The starting design was a 92-residue helical minibinder set against an HPt (histidine-containing phosphotransfer) domain-containing protein from Caulobacteraceae. All structures and binding effects described here were computed, not measured.

Target sequence: MTDPLAPLKARFRLRAAEDLERLERLWTEEPDSADIRRTVHDLAGSAGIFGHPALGEAALAIDDRYASGGHPEQPQMDLLLQRLREAAG

Starting binder sequence: SRRRARRLRAKVVEFLRELSRHPGDPDEVFEQYFPPDTPFSLDEILDAIRRRLRQLFGDEDDPDVEAEIDPFLEWVVEQWARRGRRARRRRR

The two are predicted to dock like this:
């Protein structure tokens, strides 16, 4: 039985590793960067589709925070980064 | 037309999510979401899937992304053809 999404799931894992590196840098150096919000929004829309629902939920919580006019809190970002490490691994 | 496109986009998202959740039963998931009486053409379905997958990876026209999308679309074409044959046999 062959998973027809397997190559795309593998590509998502590579993207998760790239997003992890990007967010670790941006959160430390430029925590107000619009690139954080964009990266989180894209993860919220994609992670569940490619088999990472916990990552998608963590990203959605931050996305909702931005949508309400707030800024992510450190525990929310810590959880997202943990979920990204799990997805990339 | 806009309502039709929105319905197809939503259907594609749910199809991909369910397909990802059930990698052992991909033929059954395809039949669930695109049964023989589906109101969308094969071309509409392929275009909507390609567009969604490109959006999810953020790199339209990236040849590496396209090379991974094309085999999935070929699988969809084969499911579409087999779907019609299975439906006729079951009605016997």
């Amino acid at each position: 039985m062959t998973d027809p999404l397997a190559p795309l799931k593998a590509r998502f894992r590579l993207r998760a590793a790239e997003d992890l590196e990007r967010l670790e840098r941006l959160w430390t150096e430029e925590p107000d960067s619009a690139d954080i919000r964009r990266t989180v929004h894209d993860l919220a829309g994609s992670a569940g589709i490619f088999g990472h629902p916990a990552l998608g939920e963590a990203a959605l919580a931050i996305d909702d925070r931005y949508a309400s006019g707030g800024h992510p809190e450190q525990p929310q970002m810590d959880l997202l980064l943990q979920r990204l490490r799990e997805a990339a691994g | 037309s806009r309502r039709r496109a929105r319905r197809l986009r939503a259907k594609v998202v749910e199809f991909l999510r369910e397909l990802s959740r059930h990698p052992g039963d991909p033929d059954e998931v395809f039949e669930q979401y695109f049964p023989p009486d589906t109101p969308f053409s094969l071309d509409e379905i392929l275009d909507a899937i390609r567009r969604r997958l490109r959006q999810l990876f953020g790199d339209e026209d990236d040849p590496d992304v396209e090379a991974e999308i094309d085999p999935f679309l070929e699988w969809v074409v084969e499911q579409w053809a087999r779907r019609g044959r299975r439906a006729r046999r079951r009605r016997r």

Binder residues L19, P26, F72 and W75 gathered around target P4 and L5. From helix 3, binder L53, L56 and F57 covered a hydrophobic patch formed by target L8, F12, I49 and F50. Binder S20 hydrogen-bonded to the target's backbone, and binder E68 formed a salt bridge with target R11. Below, residues belong to the binder unless labelled as the target's. Each step mutated the parent sequence, meaning the best design up to that point.

Step 1 combined P23Y, D64N and F72V. P23 had rested on target D3, D64 had grazed target R11, and F72 had covered target P4 and L5. Predicted affinity decreased. Y23 made no lasting contact and V72 reached only target L5, suggesting that the target's N-terminal end was less well covered.

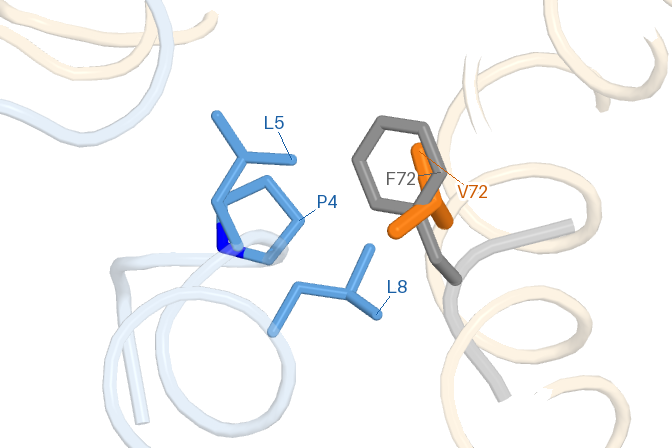
F72V beside target P4, L5 and L8, with the old side chain gray, the new one orange and target residues blue. The close-ups each come from a single predicted structure, whose polar contacts are dashed; the text goes by what most predictions agree on, which may be fewer bonds.

In step 2, L19Y and F72E replaced two residues that met target P4 and L5 from helices 1 and 4. The pair was predicted to impair binding. Y19 added a hydrogen bond to target D3 and E72 paired with target R11, but the binder shifted and S20 lost its hydrogen bonds. The new polar contacts apparently did not repay that loss.

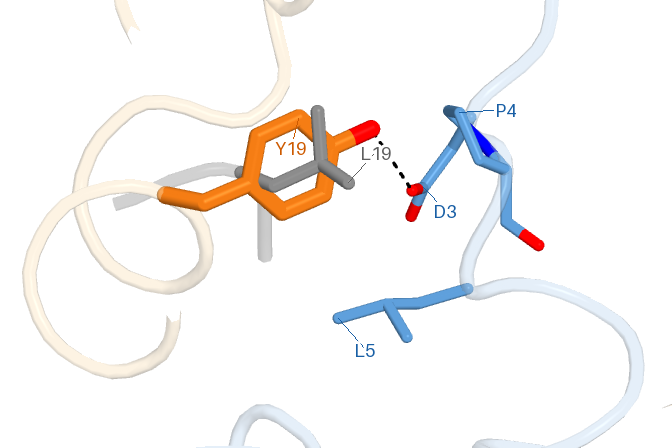
L19Y with target D3, P4 and L5.

Step 3 put L16P and S20I into helix 1. L16 had brushed target L5 and I49, while S20 had hydrogen-bonded to target K9 and the backbone of target I49 and G51. Predicted affinity fell sharply, and the binder could not be placed reliably. Proline disrupts helices and isoleucine lacks serine's hydroxyl, so either could have been responsible.

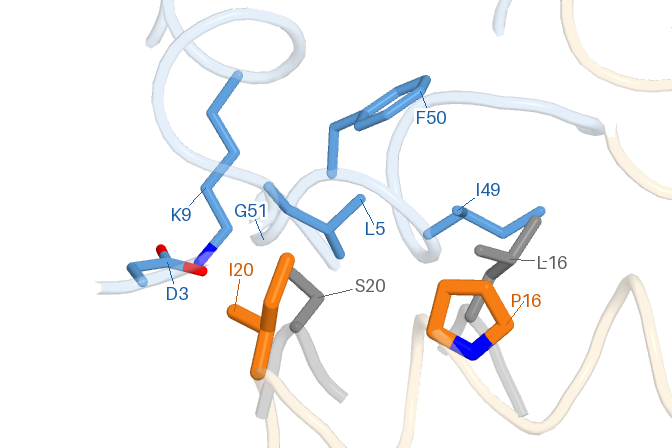
S20I and L16P laid onto the parent's pose, near target L5, K9, I49 and G51.

Step 4 made V13M, L56N and F57I. V13 had skimmed target I49, L56 had lain against target S46, I49 and F50, and F57 against target L8, R11, F12 and F50. Predicted affinity was essentially unchanged, and the parent sequence stayed. I57 lost target F12, but N56 hydrogen-bonded to the backbone of target G45 and D62 paired with target R11, so gains and losses may have cancelled.

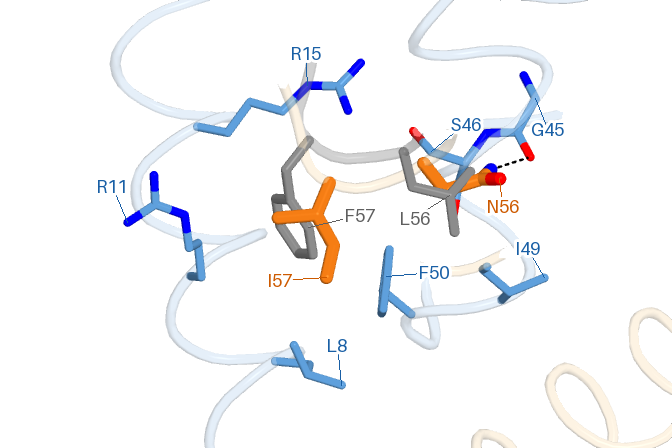
L56N and F57I among target L8, R11, G45, S46, I49 and F50.

L53Q, D64H and E68T came in step 5. L53 had touched target L8, D64 had lain just within reach of target R11, and E68 had met target P7 and R11. The result was a large decrease in predicted affinity. Neither H64 nor T68 held a contact, and V65 lost target R11. Releasing that arginine probably hurt, as might placing polar Q53 against hydrophobic target L8.

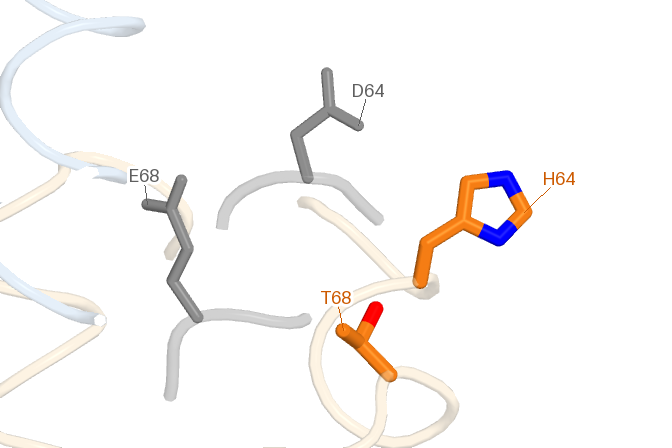
E68T and D64H, with the old binder laid onto the new pose and no target residue close enough to draw.

Step 6 introduced P23R, F57W and E68L, where P23 had met target D3, F57 the hydrophobic patch, and E68 target P7 and R11. Predicted binding stayed about level, and nothing was carried forward. R23 lost its contact, but W57 kept all of phenylalanine's partners and L68 lay against target P7, L8 and R11. Nonpolar packing may have substituted for the salt bridge.

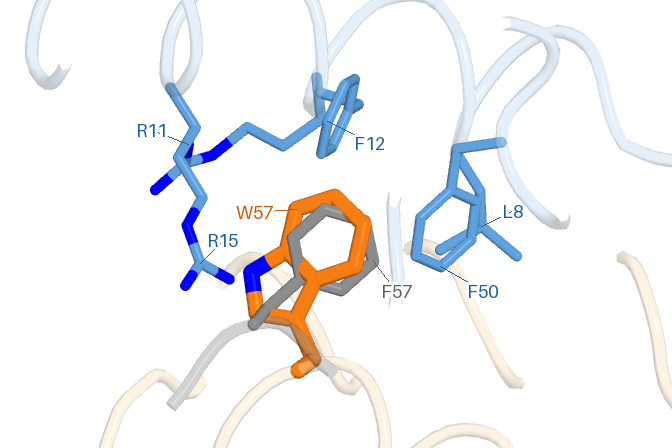
F57W with target L8, R11, F12, R15 and F50.

Step 7 joined L16Y, L19M and E68A. L16 had lightly touched target L5 and I49, L19 had covered target P4 and L5, and E68 had paired with target R11. These mutations were predicted to impair binding. Y16 settled on target I49 and M19 kept leucine's partners, but A68 fell short of target R11 and S20 lost part of its hydrogen bonding. Those losses plausibly outweighed the gains.

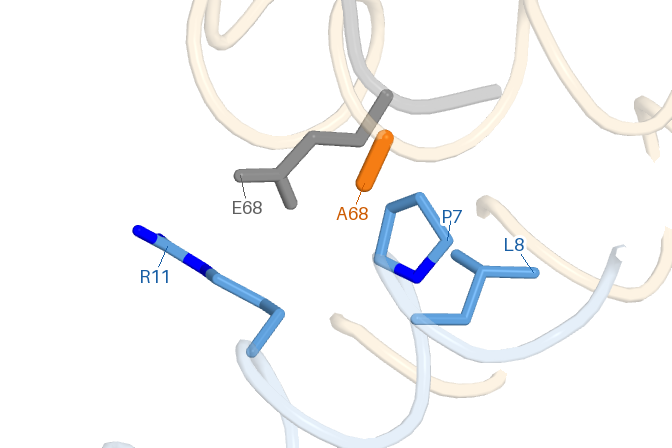
E68A beside target P7, L8 and R11.

In step 8 the mutations were L19Q, G24A and F57Y. L19 had sat on target P4 and L5 and F57 in the hydrophobic patch, while loop residue G24 had no regular partner. Predicted affinity dropped steeply, with no dependable model of the complex. Adding polar groups at two largely nonpolar sites was a likely cause.

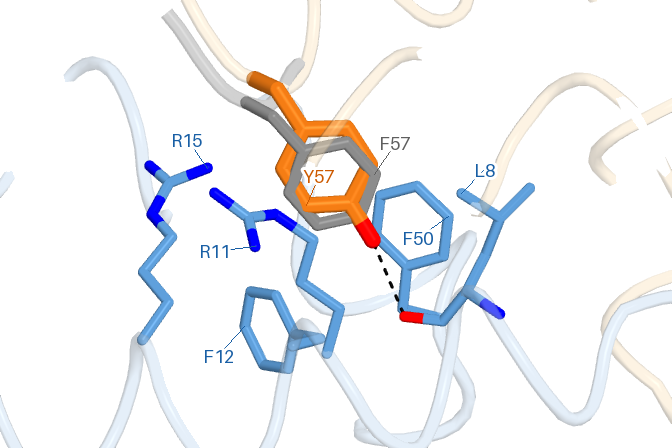
F57Y with target L8, R11, F12, R15 and F50.

Step 9 paired S20Y with F72M, replacing the serine bonded to target K9, I49 and G51 and the ring over target P4 and L5. Binding was predicted to be severely impaired, and the binder's placement became uncertain. Tyrosine has a hydroxyl, but probably holds it too far out to stand in for serine's.

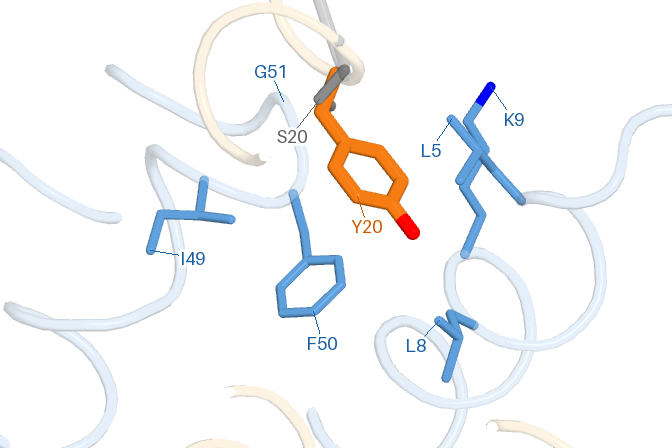
S20Y near target L5, K9, I49, F50 and G51.

Step 10 changed the same hydrogen-bonding serine through S20K, along with W75L at a residue that had leaned on target P4. Predicted affinity decreased greatly, and no trustworthy arrangement emerged. Isoleucine, tyrosine and lysine together suggested that position 20 had little room, although none was tested alone.

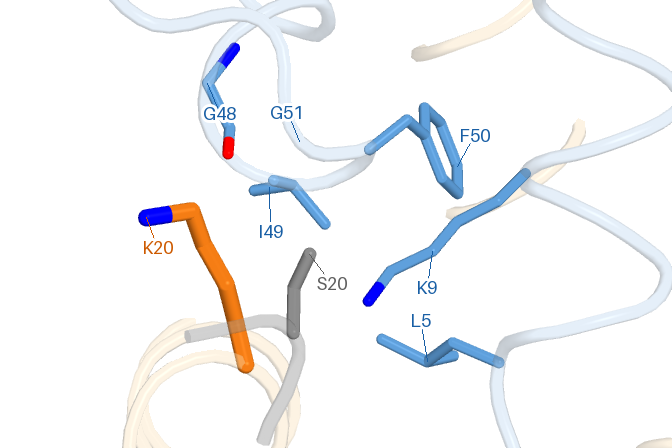
S20K near target K9, G48, I49 and G51.

Step 11 made V65L and E68Q in helix 4. Both old residues had touched target R11, and E68 also target P7. Predicted affinity increased, and this variant became the parent sequence. L65 stayed against target R11, Q68 hydrogen-bonded to it, and loop residue D62 now supplied a salt bridge. Surrounding the arginine with packing, a neutral partner and a charge probably helped, though neither mutation could be credited separately.

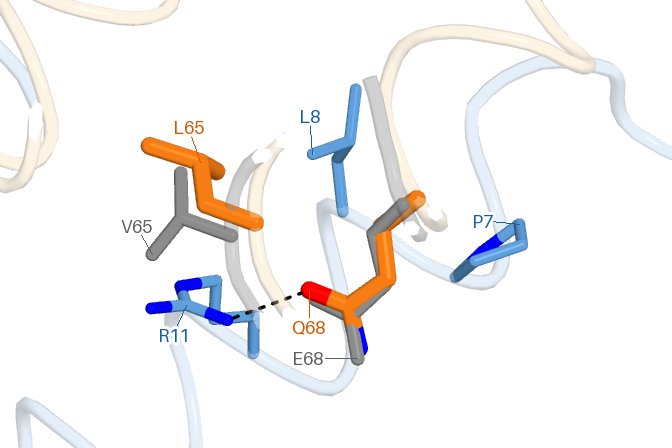
E68Q and V65L with target P7, L8 and R11.

Step 12 applied L16P, L19F and L56M to this parent, in which L16 had met target I49, L19 target P4 and L5, and L56 target S46, I49 and F50. The combination was predicted to impair binding heavily. The binder shifted, taking P16 to target G45 and F19 to target I49, which M56 no longer touched. Proline may have distorted helix 1, consistent with step 3.

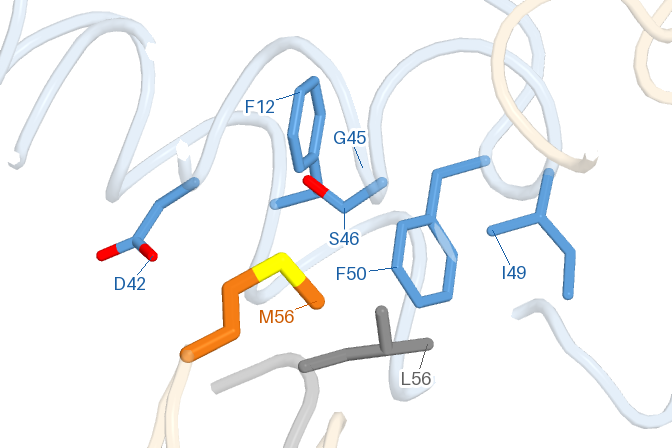
L56M among target F12, G45, S46, I49 and F50.

Step 13 tried R21Q and D64E at the margins, where R21 had no stable partner and D64 only grazed target R11. Predicted affinity went down. Q21 gained a hydrogen bond to the backbone of target G48, E64 remained peripheral, and P23 lost target D3. These small changes did not clearly explain the result.

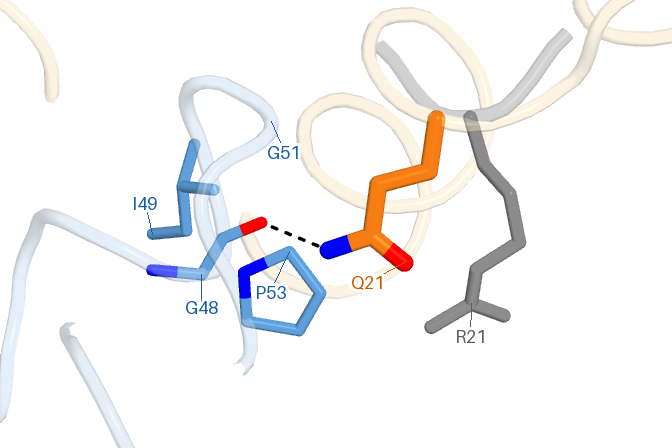
R21Q beside target G48, I49, G51 and P53.

In step 14, R21Q was combined with R54L and L73N, all at positions without sustained target contact. A large decrease in predicted affinity followed. Q21 only brushed target G48, while P23 lost target D3 and Q68 lost target P7. The cost may have been indirect, perhaps because asparagine supported helix 4 less well than leucine.

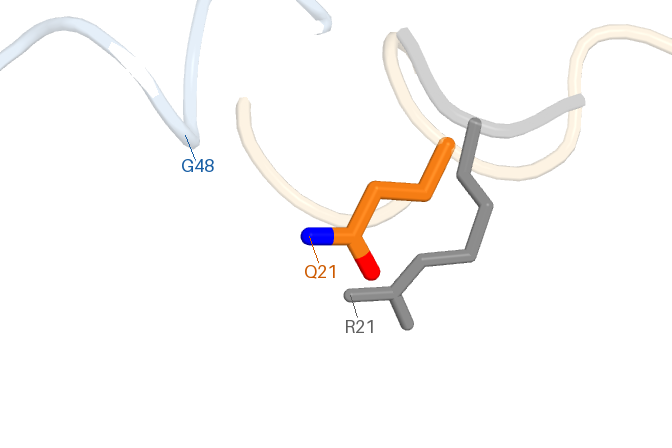
R21Q with target G48.

Step 15 brought L53F, L56I and P71G. L53 had touched target L8 and F50, L56 had covered target S46, I49 and F50, and P71 in helix 4 had no consistent contact. The mutations were predicted to improve binding, and all entered the parent sequence. F53 extended to target L5, while I56 gave up target I49 but kept the backbone hydrogen bond to target R15. R17 gained target G48, and R52 bonded to the backbone of target G45. The larger ring plausibly filled the hydrophobic patch better, though removing a helical proline could also have mattered.

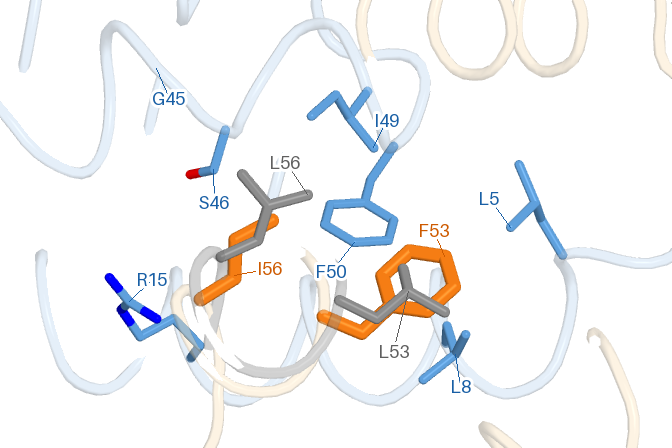
L56I and L53F among target L5, L8, R15, S46, I49 and F50.

Step 16 placed L46Q and Q55E in helix 3, at positions that had not engaged the target. Predicted affinity held about steady, so the parent sequence was retained. Neither new residue found a partner, which fitted the neutral outcome.

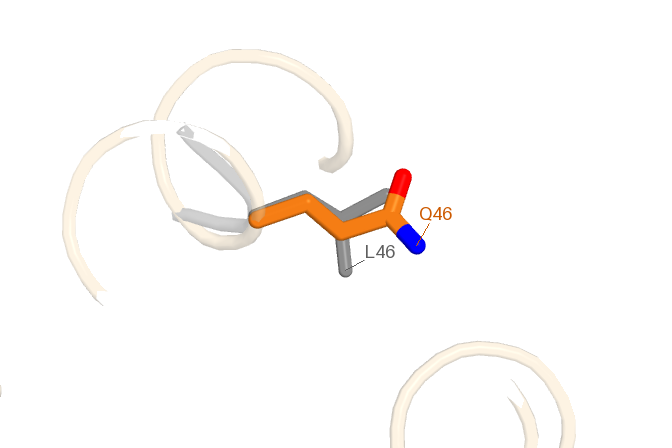
L46Q, with no target residue close enough to draw.

Step 17 combined L16V, R17M and D64E. L16 had rested on target L5 and I49, R17 on target G48 and I49, and D64 had skimmed target R11. Predicted affinity decreased. The new residues kept the same partners, so contacts offered no explanation. D64E had also appeared in step 13, but was never isolated.

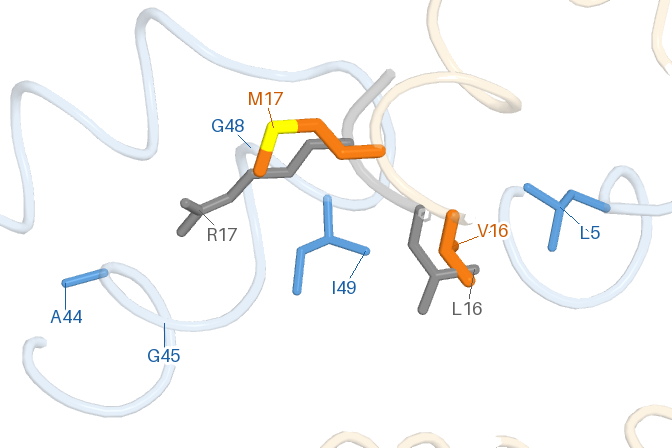
R17M and L16V with target L5, A44, G45, G48 and I49.

For step 18, the mutations were L19I, R52F and F72Y. L19 and F72 had shared target P4 and L5, and R52 had bonded to the backbone of target G45. Together they were predicted to impair binding. Y72 kept its contacts, but I19 disengaged and F52 traded the hydrogen bond for contact with target I49. The losses at positions 19 and 52 seemed the likelier causes.

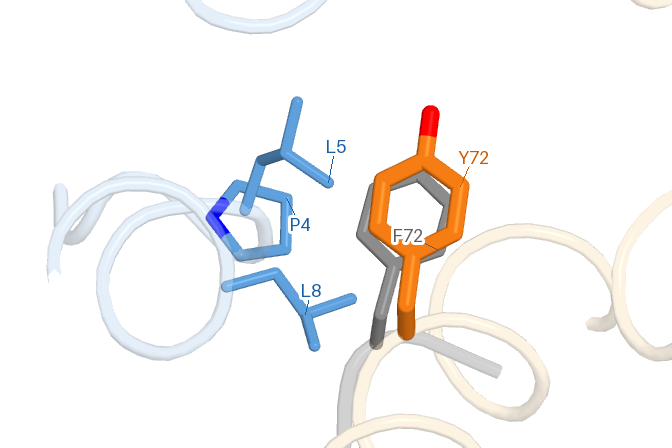
F72Y beside target P4, L5 and L8.

Step 19 made F57A, I69K and F72V. F57 had spanned target L8, R11, F12 and F50, I69 had brushed target L8, and F72 had covered target P4 and L5. Predicted affinity fell far below the parent's, and no reliable placement was found. Removing both rings while adding a charge nearby probably undermined the hydrophobic interface.

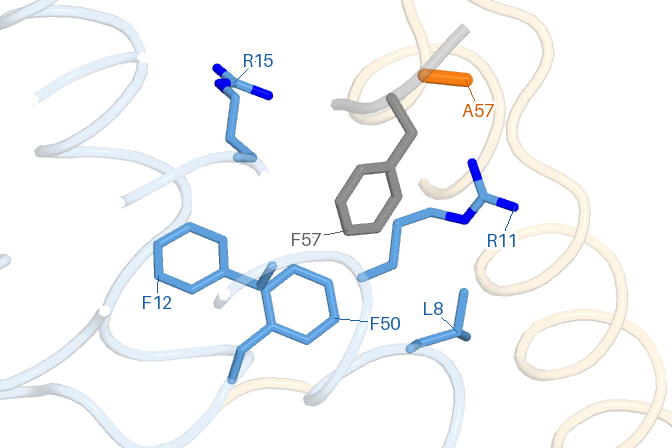
F57A laid onto the parent's pose, near target L8, R11, F12, R15 and F50.

The best design was the one from step 15, carrying L53F, L56I, V65L, E68Q and P71G. Its predicted binding was far better than the starting design's, and its interface was modelled with confidence.

Final binder sequence: SRRRARRLRAKVVEFLRELSRHPGDPDEVFEQYFPPDTPFSLDEILDAIRRRFRQIFGDEDDPDLEAQIDGFLEWVVEQWARRGRRARRRRR

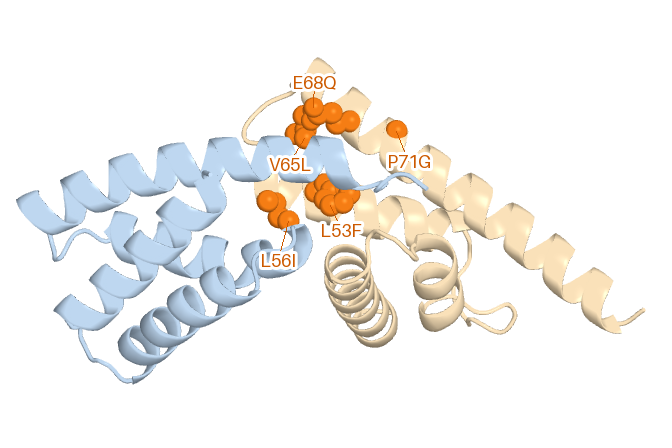
The final complex, with the target pale blue, the binder pale orange and side chains that differ from the start as orange spheres.

The predictions favored a binder that covered target L5, L8, F12 and F50 with large hydrophobic side chains, best seen with F53 and F57 beside I56. Position 57 accepted tryptophan or isoleucine in combination with other mutations, whereas variants with alanine or tyrosine fared badly. Around target P4 and L5, the preferred set was L19, P26, F72 and W75, and every variant that altered position 19, 72 or 75 lost predicted affinity.

Among polar contacts, the models favored a small serine at position 20 against the backbone of target I49, and R52 against that of target G45. Target R11 was best served by D62, L65 and a side chain at position 68 long enough to reach it, such as glutamine. The predictions argued against proline at position 16, bulk at position 20, and small or charged replacements for F72. Because mutations always came in groups, these preferences remained inferences from combinations.